The target is a restriction endonuclease from Chromatium okenii.

Target sequence: MSPIQYEQYCAKILNHTGWRARTTVASGDQGADVFAEKNGIIVVIQCKLYYSANVGNKAVQEVYAAKGFYNAHKAFVVSNASYTNSACQLASKLGVFLIHHDDLNRLDSLLVSSAS

Starting nanobody, numbered sequentially along the chain: QVQLVESGGGSVQAGGSLRLSCAASGTIGNFLNMGWFRQAPGKEREGVAALYTGDGSTYYADSVKGRFTVSLDNAKNTVYLQMNSLKPEDTALYYCAATPVLLRNPFNPRNYAYWGQGTQVTVSA

In silico complex, binder last:
């Protein structure tokens, strides 16, 4: 699976669960690969497909910037891989969520108890 | 500057109860997993109880089911571990842990980004 196919796969899961999701044309430059909306809530997502590496804090930096650019309510990094400690620490400070693509099918339940 | 601070440890006779608290400080709206681990001398650190903060699902090690209850007070950013019917084998250093990662195995300590300093629980026969 290519990185572009992975982004499309993530958007497809969200569309099947009631989100209005699309891949972005400016991925990397603005820091999000998927933009999604449901019930007035906007989320931005950076997708990382890795086979032999963990996701570092750069992905967190990118999606945080995308949150600001798109005026999104929440920001996620989605990956098939694990996350480094530095990615986890930065995500906690910036309010970024770190999940696996299998968790996309229940994204709205992850947001129920999150006030901000 | 996320910090986890445990309290409530101490010494108790077998059959007694203790309530551990873990206060999380800083701006922390995105922890998806929080939990309690313990480590006895000469043993590996093991998961005791955990929760998913989004839906409130709780998980327990078999050795503590029915005796321990984990809970979260979102307003205070505090996780509790109510420990009832304590046994000498529950003696350990108890750690609170948290992560912004949604975990498939909430008892794997490698997946937690933040750890408290630990609080000692000692259960005498």
């Amino acid at each position: 699976m290519s990185p572009i196919q992975y982004e499309q796969y993530c958007a497809k899961i969200l569309n099947h669960t009631g989100w209005r999701a699309r891949t972005t044309v400016a991925s990397g430059d603005q820091g999000a690969d998927v933009f999604a909306e449901k019930n007035g809530i906007i989320v931005v997502i950076q997708c990382k497909l890795y086979y032999s590496a963990n996701v570092g804090n750069k992905a967190v930096q990118e999606v945080y910037a995308a949150k600001g650019f798109y005026n999104a309510h929440k920001a996620f990094v989605v990956s098939n891989a694990s996350y480094t400690n530095s990615a986890c620490q930065l995500a906690s400070k910036l309010g970024v969520f770190l999940i696996h693509h299998d968790d996309l099918n229940r994204l709205d339940s992850l947001l129920v108890s999150s006030a901000s | 500057q996320v910090q986890l601070v445990e309290s409530g440890g101490g010494s108790v006779q077998a059959g007694g109860s203790l309530r551990l608290s873990c206060a999380a400080s800083g701006t922390i709206g995105n922890f998806l997993n929080m939990g309690w681990f313990r480590q006895a001398p000469g043993k590996e650190r093991e998961g005791v109880a955990a929760l998913y903060t989004g839906d409130g699902s709780t998980y327990y090690a078999d050795s503590v089911k029915g005796r321990f209850t984990v809970s979260l007070d979102n307003a205070k950013n505090t996780v509790y571990l109510q420990m009832n019917s304590l046994k000498p084998e529950d003696t350990a250093l108890y750690y609170c842990a948290a992560t912004p990662v949604l975990l498939r195995n909430p008892f794997n300590p490698r997946n937690y980004a933040y750890w408290g300093q630990g609080t000692q629980v000692t259960v005498s026969a």

All structures and outcomes here are predictions from a structural model, unverified by measurement.

Q: The binder's Val101 rests on target Tyr83 and Leu98, its Arg104 meets target His100 and forms a salt bridge with Asp102, and its Tyr114 contacts target Gln89 and Ser92. Does putting threonine in place of Val101, glycine in place of Arg104 and glutamate in place of Tyr114 affect binding at all?

A: Yes, it weakens predicted binding, so the starting design remains the parent sequence, the best so far and the basis for the next step. The variant has no reliable placement. Lost packing and a lost charge pair could both contribute.

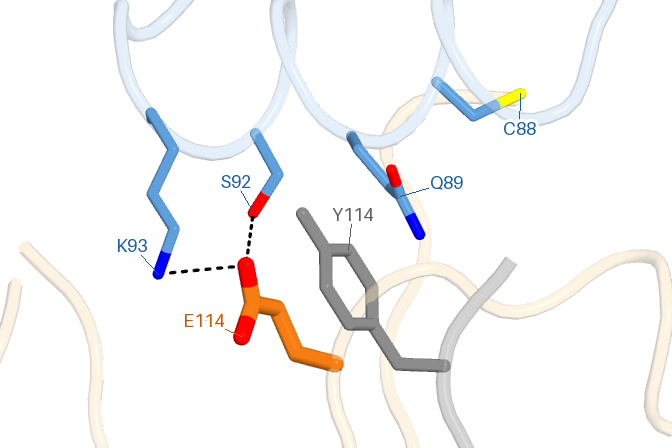
Glutamate (orange) in place of binder Tyr114 (gray), with target Cys88, Gln89, Ser92 and Lys93 (blue). Dashes in these pictures mark polar contacts in a single prediction; the text counts only contacts that most of the models share.

Q: Binder Gly54 grazes the target around Leu110 and Ser113, Thr99 grazes target Cys88, and Arg104 pairs with target Asp102. Might serine in place of Gly54, valine in place of Thr99 and aspartate in place of Arg104 give poorer binding?

A: Yes, poorer binding is expected, and the new contacts are uncertain. Aspartate could repel target Asp102, although this step does not isolate that effect.

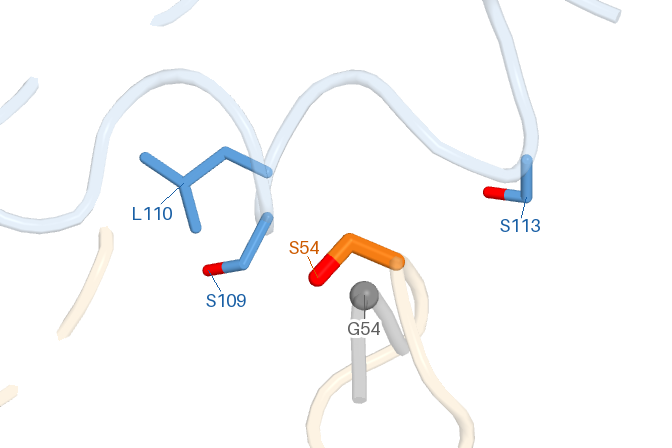
Serine in place of binder Gly54, with target Ser109, Leu110 and Ser113.

Q: Binder Leu102, in CDR3, forms a backbone hydrogen bond with target Leu98 and nestles against Ile99, Asp103 and Leu110. How does threonine in place of Leu102 stack up against the parent sequence?

A: Behind it in predicted binding, with no settled pose. The shorter, polar threonine probably covers this largely hydrophobic patch less well.

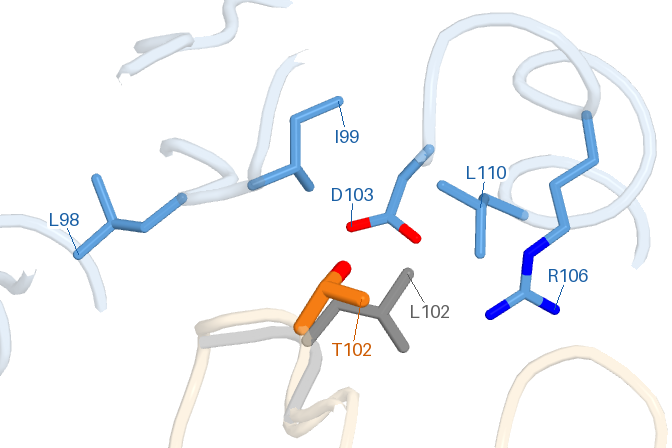
Threonine in place of binder Leu102, overlaid on the earlier pose, with target Leu98, Ile99, Asp103 and Leu110.

Q: Binder Phe31, in CDR1, only brushes target Ser92. True or false: lysine in place of Phe31 would boost affinity.

A: False; predicted affinity goes down, and the pose becomes uncertain. So faint a contact does not explain the loss, though the ring may help shape its loop.

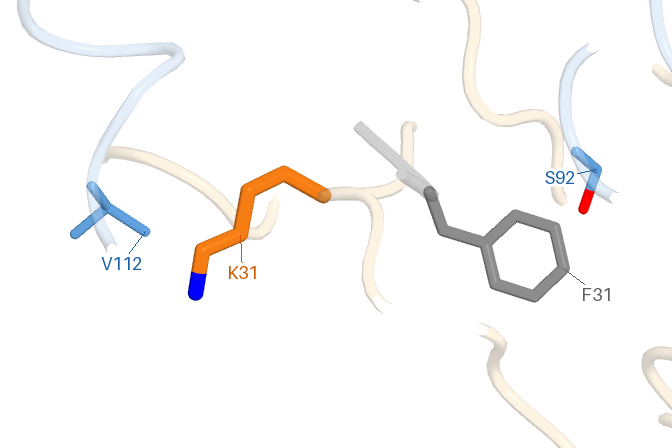
Lysine in place of binder Phe31, with target Ser92 and Val112.

Q: Binder Asn30, also in CDR1, lies against Gly95 in a target loop. Does valine in place of Asn30 do anything to binding?

A: Yes, modelled binding weakens, and no dependable contacts emerge. Valine branches close to the backbone and may disfavor a loop shape that asparagine allows.

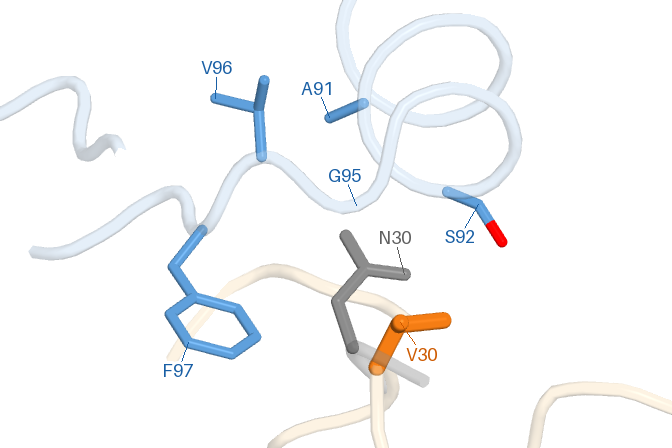
Valine in place of binder Asn30, with target Gly95, Val96 and Phe97.

Q: Binder Gly54, in CDR2, skims target Ser109, Leu110, Val112 and Ser113. Might a variant with tyrosine in place of Gly54 bind more poorly?

A: No; it is predicted to bind better and becomes the parent sequence. Tyr54 lies against target Arg106, Ser109 and Leu110, hydrogen-bonding to Arg106 and, through its backbone, to Ser113. Its ring probably covers surface that glycine leaves bare.

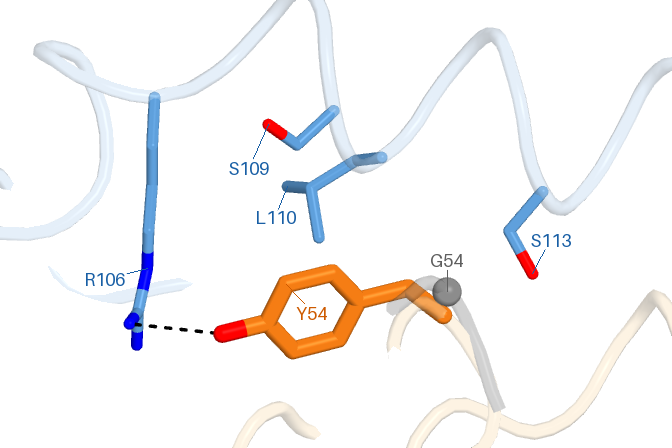
Tyrosine in place of binder Gly54, with target Arg106, Ser109, Leu110 and Ser113.

Q: Binder Tyr54 holds that patch, while Pro100 sits against target Cys88, Ala91 and Ser92 and pairs backbones with Leu98. How does a variant with arginine in place of both Tyr54 and Pro100 compare with the parent sequence?

A: Far behind it in predicted binding, without a trustworthy pose. Binder Arg54 might repel target Arg106, and binder Arg100 might crowd a snug site.

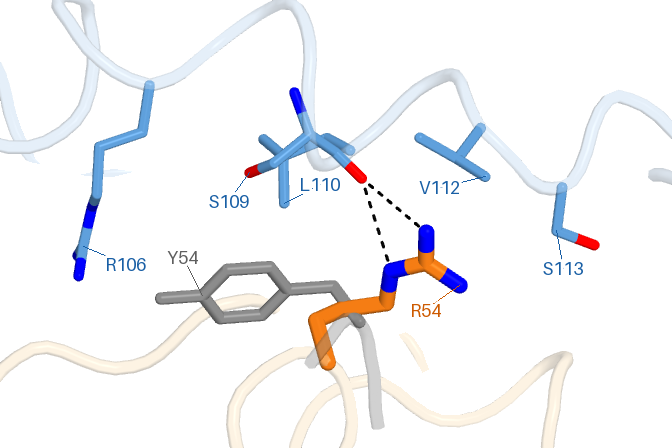
Arginine in place of binder Tyr54, with target Arg106, Ser109 and Leu110.

Q: In the current parent sequence, binder Arg104 only just reaches target Asp102. True or false: leucine in place of Arg104 would raise affinity.

A: False; computed affinity falls, and the binder's placement is unclear. Charges attract even without close contact, so arginine may be useful near this acidic residue. The earlier glycine and aspartate variants fit that reading.

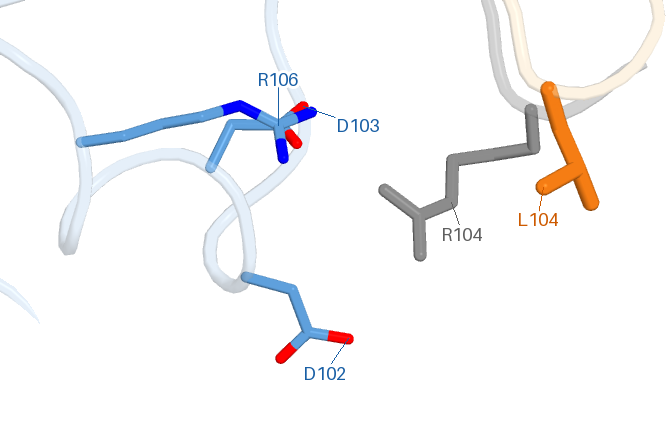
Leucine in place of binder Arg104, with target Asp102, Asp103 and Arg106.

Q: Binder Phe31 now rests on target Ser92, Tyr54 on the target's Leu110 patch, and Pro100 on the target helix around Ala91. Do isoleucine in place of Phe31, serine in place of Tyr54 and asparagine in place of Pro100 change binding?

A: Yes, they greatly weaken predicted binding and leave no credible pose. Losing the aromatic rings probably costs packing, but no single substitution can be blamed.

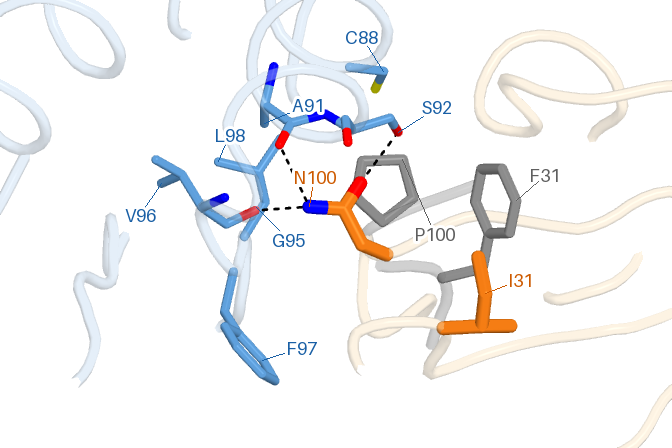
Asparagine in place of binder Pro100 and isoleucine in place of Phe31, with target Ala91, Ser92, Phe97 and Leu98.

Q: Binder Gly29, in CDR1, lightly touches target Phe97 and Ser114. Might aspartate in place of Gly29 make binding poorer?

A: Yes, poorer binding is expected. Asp29 keeps only the faint contact with target Phe97, a change too small to explain the result. The loop may need glycine's flexibility.

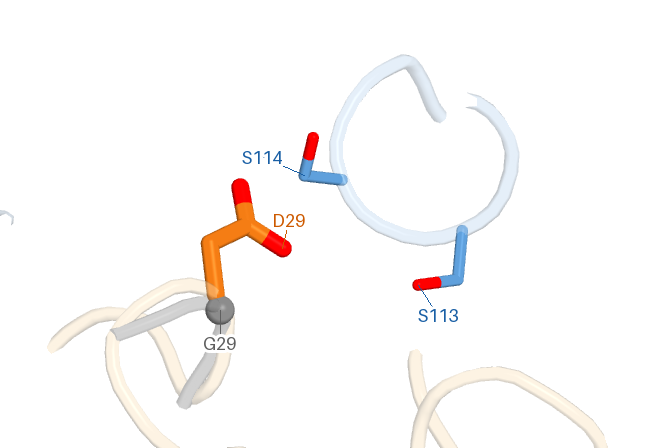
Aspartate in place of binder Gly29, with target Ser113 and Ser114.

Q: Binder Gly29 sits near target Phe97, and Pro100 spans the target helix at Ala91 and strand at Leu98. How do tyrosine in place of Gly29 and methionine in place of Pro100 fare against the parent sequence?

A: Far behind it in modelled binding, with the contacts unresolved. Glycine and proline both have unusual backbone preferences, so bulkier replacements could distort either loop.

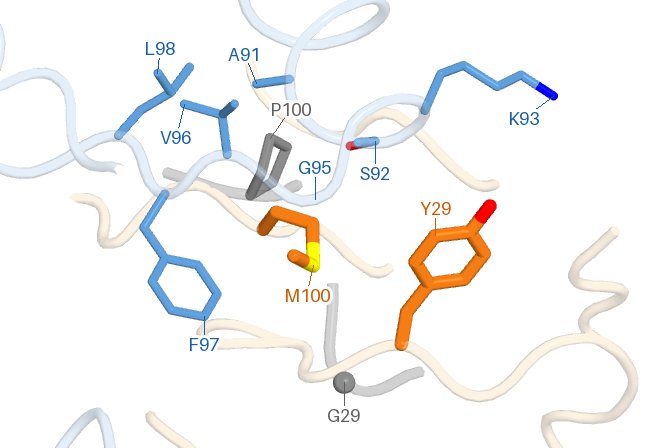
Methionine in place of binder Pro100 and tyrosine in place of Gly29, with target Ala91, Ser92, Phe97 and Leu98.

Q: Binder Tyr54 covers target Arg106, Ser109 and Leu110, while Thr99 scarcely meets target Cys88. True or false: methionine in place of Tyr54 with glycine in place of Thr99 would boost affinity.

A: False; predicted affinity drops sharply, and no firm pose is found. Methionine lacks tyrosine's ring and hydroxyl, and glycine may loosen CDR3; either could matter.

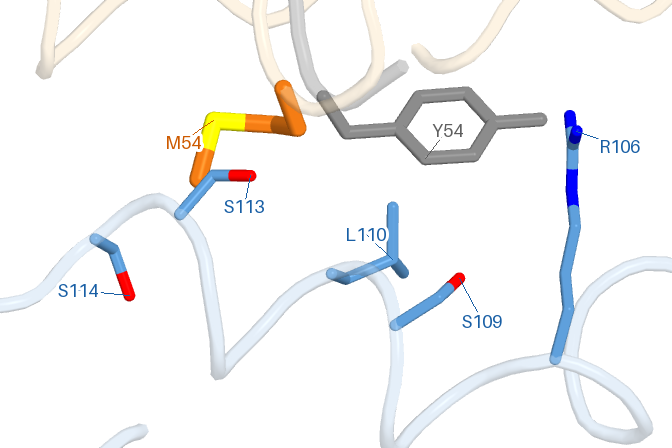
Methionine in place of binder Tyr54, with target Arg106, Ser109 and Leu110.

Q: Binder Asp55, in CDR2, and Asn111, in CDR3, have no lasting target contact. Do tyrosine in place of Asp55 and glutamate in place of Asn111 do anything to binding?

A: Yes, they greatly strengthen predicted binding, and both enter the parent sequence. Tyr55 settles on target Arg106, Ser109 and Leu110, while Glu111 finds no steady partner. Binder Tyr54 gains target Phe97, Leu111 and Val112 but gives up Ser109 and its hydrogen bond to Arg106, and binder Pro100 loses target Ser92. Wider coverage by the adjacent tyrosines is a plausible reason, though neither substitution is tested alone.

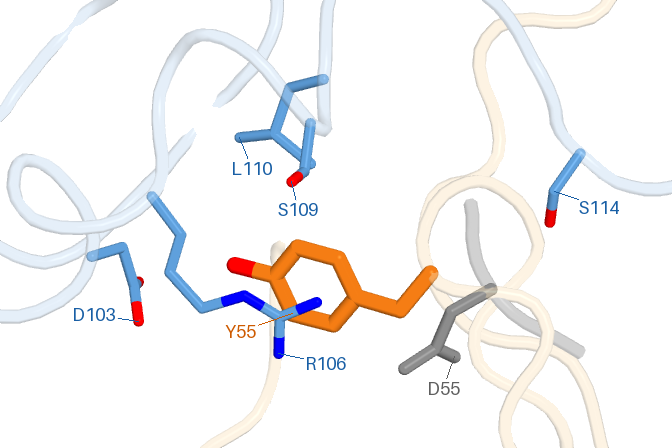
Tyrosine in place of binder Asp55, with target Arg106, Ser109 and Leu110.

Q: Binder Tyr54 now contacts target Phe97 and Leu110 through Ser113, and both it and Gly56 hydrogen-bond through their backbones to target Ser114. Might asparagine in place of Tyr54 and tyrosine in place of Gly56 impair binding?

A: Yes, much poorer binding is expected, with no convincing pose. Asparagine probably cannot replace the ring's packing, and a large side chain at binder position 56 may disturb the turn.

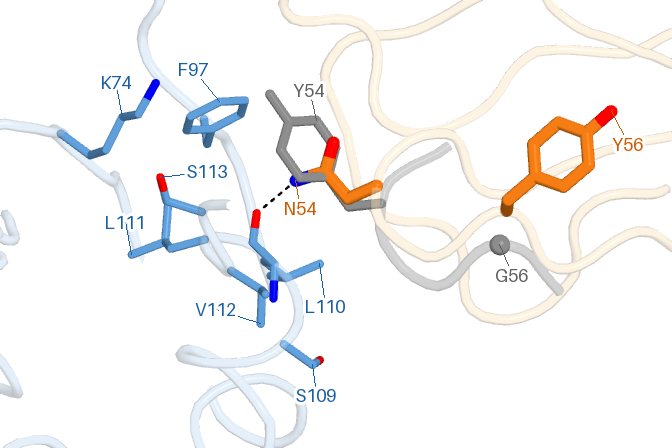
Asparagine in place of binder Tyr54 and tyrosine in place of Gly56, with target Phe97 and Leu110 through Ser113.

Q: Binder Tyr55 covers target Arg106, Ser109 and Leu110, Pro100 meets target Cys88, Ala91 and Leu98, and binder Tyr112 has no stable contact. How do aspartate in place of Tyr55, asparagine in place of Pro100 and methionine in place of Tyr112 stack up against the parent sequence?

A: Ahead of it in predicted binding, so all three carry forward. Asn100 keeps the backbone pairing with target Leu98, hydrogen-bonds to Ser92 and the backbones of Ala91 and Val96, and touches Phe97. The backbone of binder Met112 bonds to target Asn85. Binder Asp55 has no steady contact, but Tyr54 shifts back to target Arg106 and Ser109, and binder Phe31 regains target Ser92.

The added hydrogen bonds may outweigh the lost ring. Asn100 also appears in an earlier losing variant, which suggests that the accompanying substitutions matter.

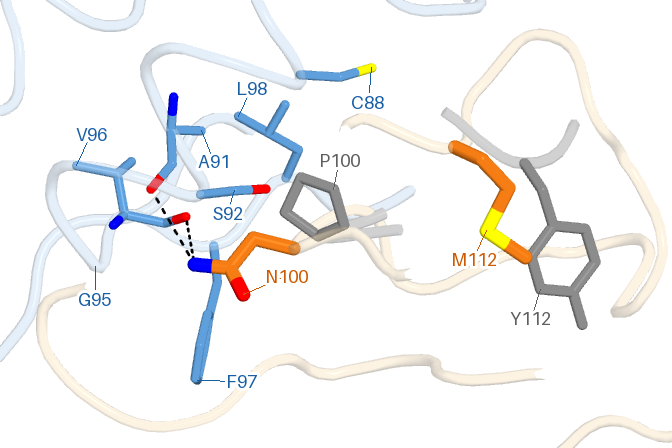
Asparagine in place of binder Pro100 and methionine in place of Tyr112, with target Ala91, Ser92, Val96 and Leu98.

Q: Binder Thr99 brushes target Cys88 and Ser92, and Val101 rests on target Tyr83, Cys88 and Leu98. Binder Glu111 now touches target Ser82 and Cys88 and bonds to the Tyr83 backbone. True or false: isoleucine in place of Thr99, proline in place of Val101 and glutamine in place of Glu111 would raise affinity.

A: False; computed affinity falls steeply, and the pose is unreliable. Proline may bend the stretch that pairs with the target strand, although the other substitutions could contribute.

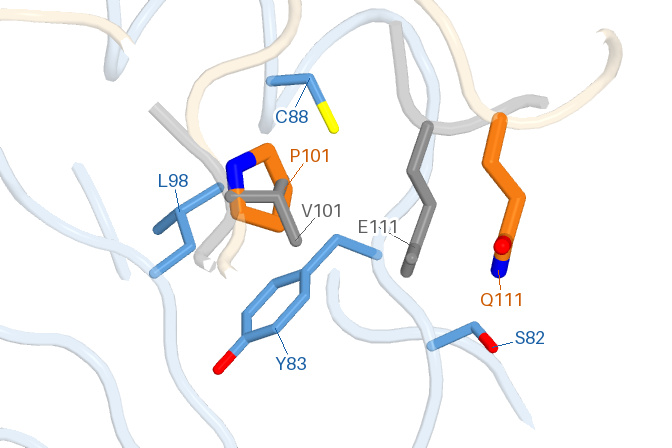
Proline in place of binder Val101 and glutamine in place of Glu111, with target Ser82, Tyr83, Cys88 and Leu98.

Q: Binder Thr27 grazes target Ser92 and Lys93, Ile28 pairs backbones with target Lys93 and touches Leu94, and binder Asn100 bonds to target Ala91 and Val96. Do serine in place of Thr27, glutamine in place of Ile28 and leucine in place of Asn100 affect binding?

A: Yes, predicted binding is much weaker. Ser27 bonds to the backbone of target Ser92, and Gln28 touches target Lys93 and Leu94 without the backbone pairing. Leu100 lies on target Ser92, Gly95 and Phe97 and keeps its own backbone bonds, but loses those to Ala91 and Val96. Binder Phe31 and Val101 lose target Ser92 and Tyr83, respectively. The missing hydrogen bonds are a likely cause, though the substitutions' effects cannot be separated.

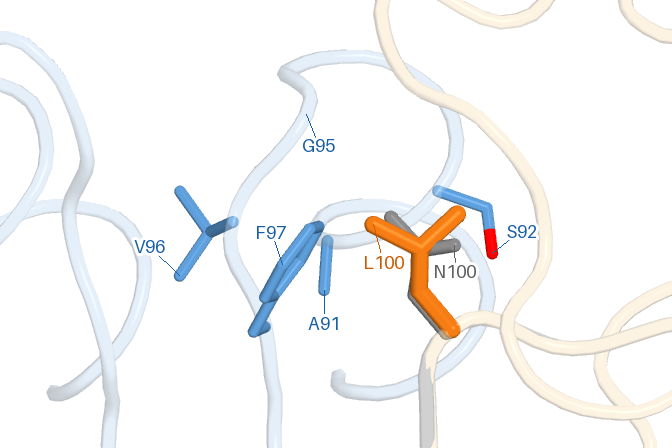
Leucine in place of binder Asn100, with target Ala91, Ser92, Gly95, Val96 and Phe97.

The best design is predicted to bind far better than the start. It carries tyrosine in place of Gly54, asparagine in place of Pro100, glutamate in place of Asn111 and methionine in place of Tyr112.

Final sequence: QVQLVESGGGSVQAGGSLRLSCAASGTIGNFLNMGWFRQAPGKEREGVAALYTYDGSTYYADSVKGRFTVSLDNAKNTVYLQMNSLKPEDTALYYCAATNVLLRNPFNPREMAYWGQGTQVTVSA

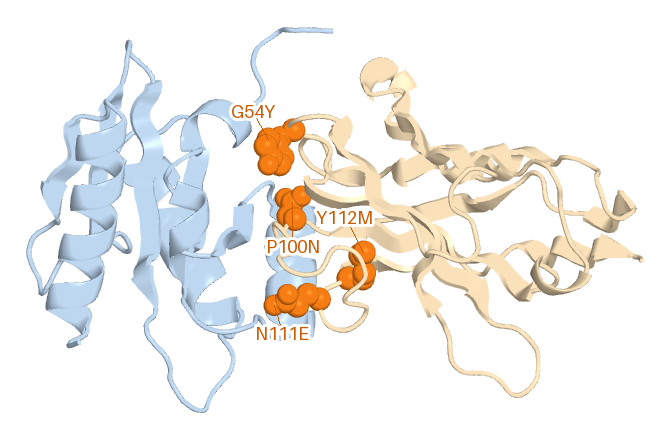
The final complex, with the target pale blue, the binder pale orange and the side chains that differ from the start as orange spheres.

The predictions favor a binder whose CDR3 pairs its backbone with target Leu98 through positions 100 and 102. Along that stretch, they favor asparagine at 100 to bond with the target backbone, valine at 101 and leucine at 102 for hydrophobic packing, and positively charged arginine at 104 near target Asp102. Binder Glu111 through Tyr114 add packing and hydrogen bonds along the target from Ser82 to Ser92. The support for binder Asn100, Val101, Glu111 and Met112 comes only from combined substitutions.

In CDR2, the predictions favor tyrosine at 54 over the target's Leu110 patch, the one gain isolated by a single substitution. In CDR1, they favor keeping flexible Gly29, polar Asn30 and aromatic Phe31. They disfavor a short polar side chain at binder position 102 and loss of the positive charge at 104. Less certainly, they also disfavor removing the ring at 54, proline at 101, and arginine, methionine or leucine at 100.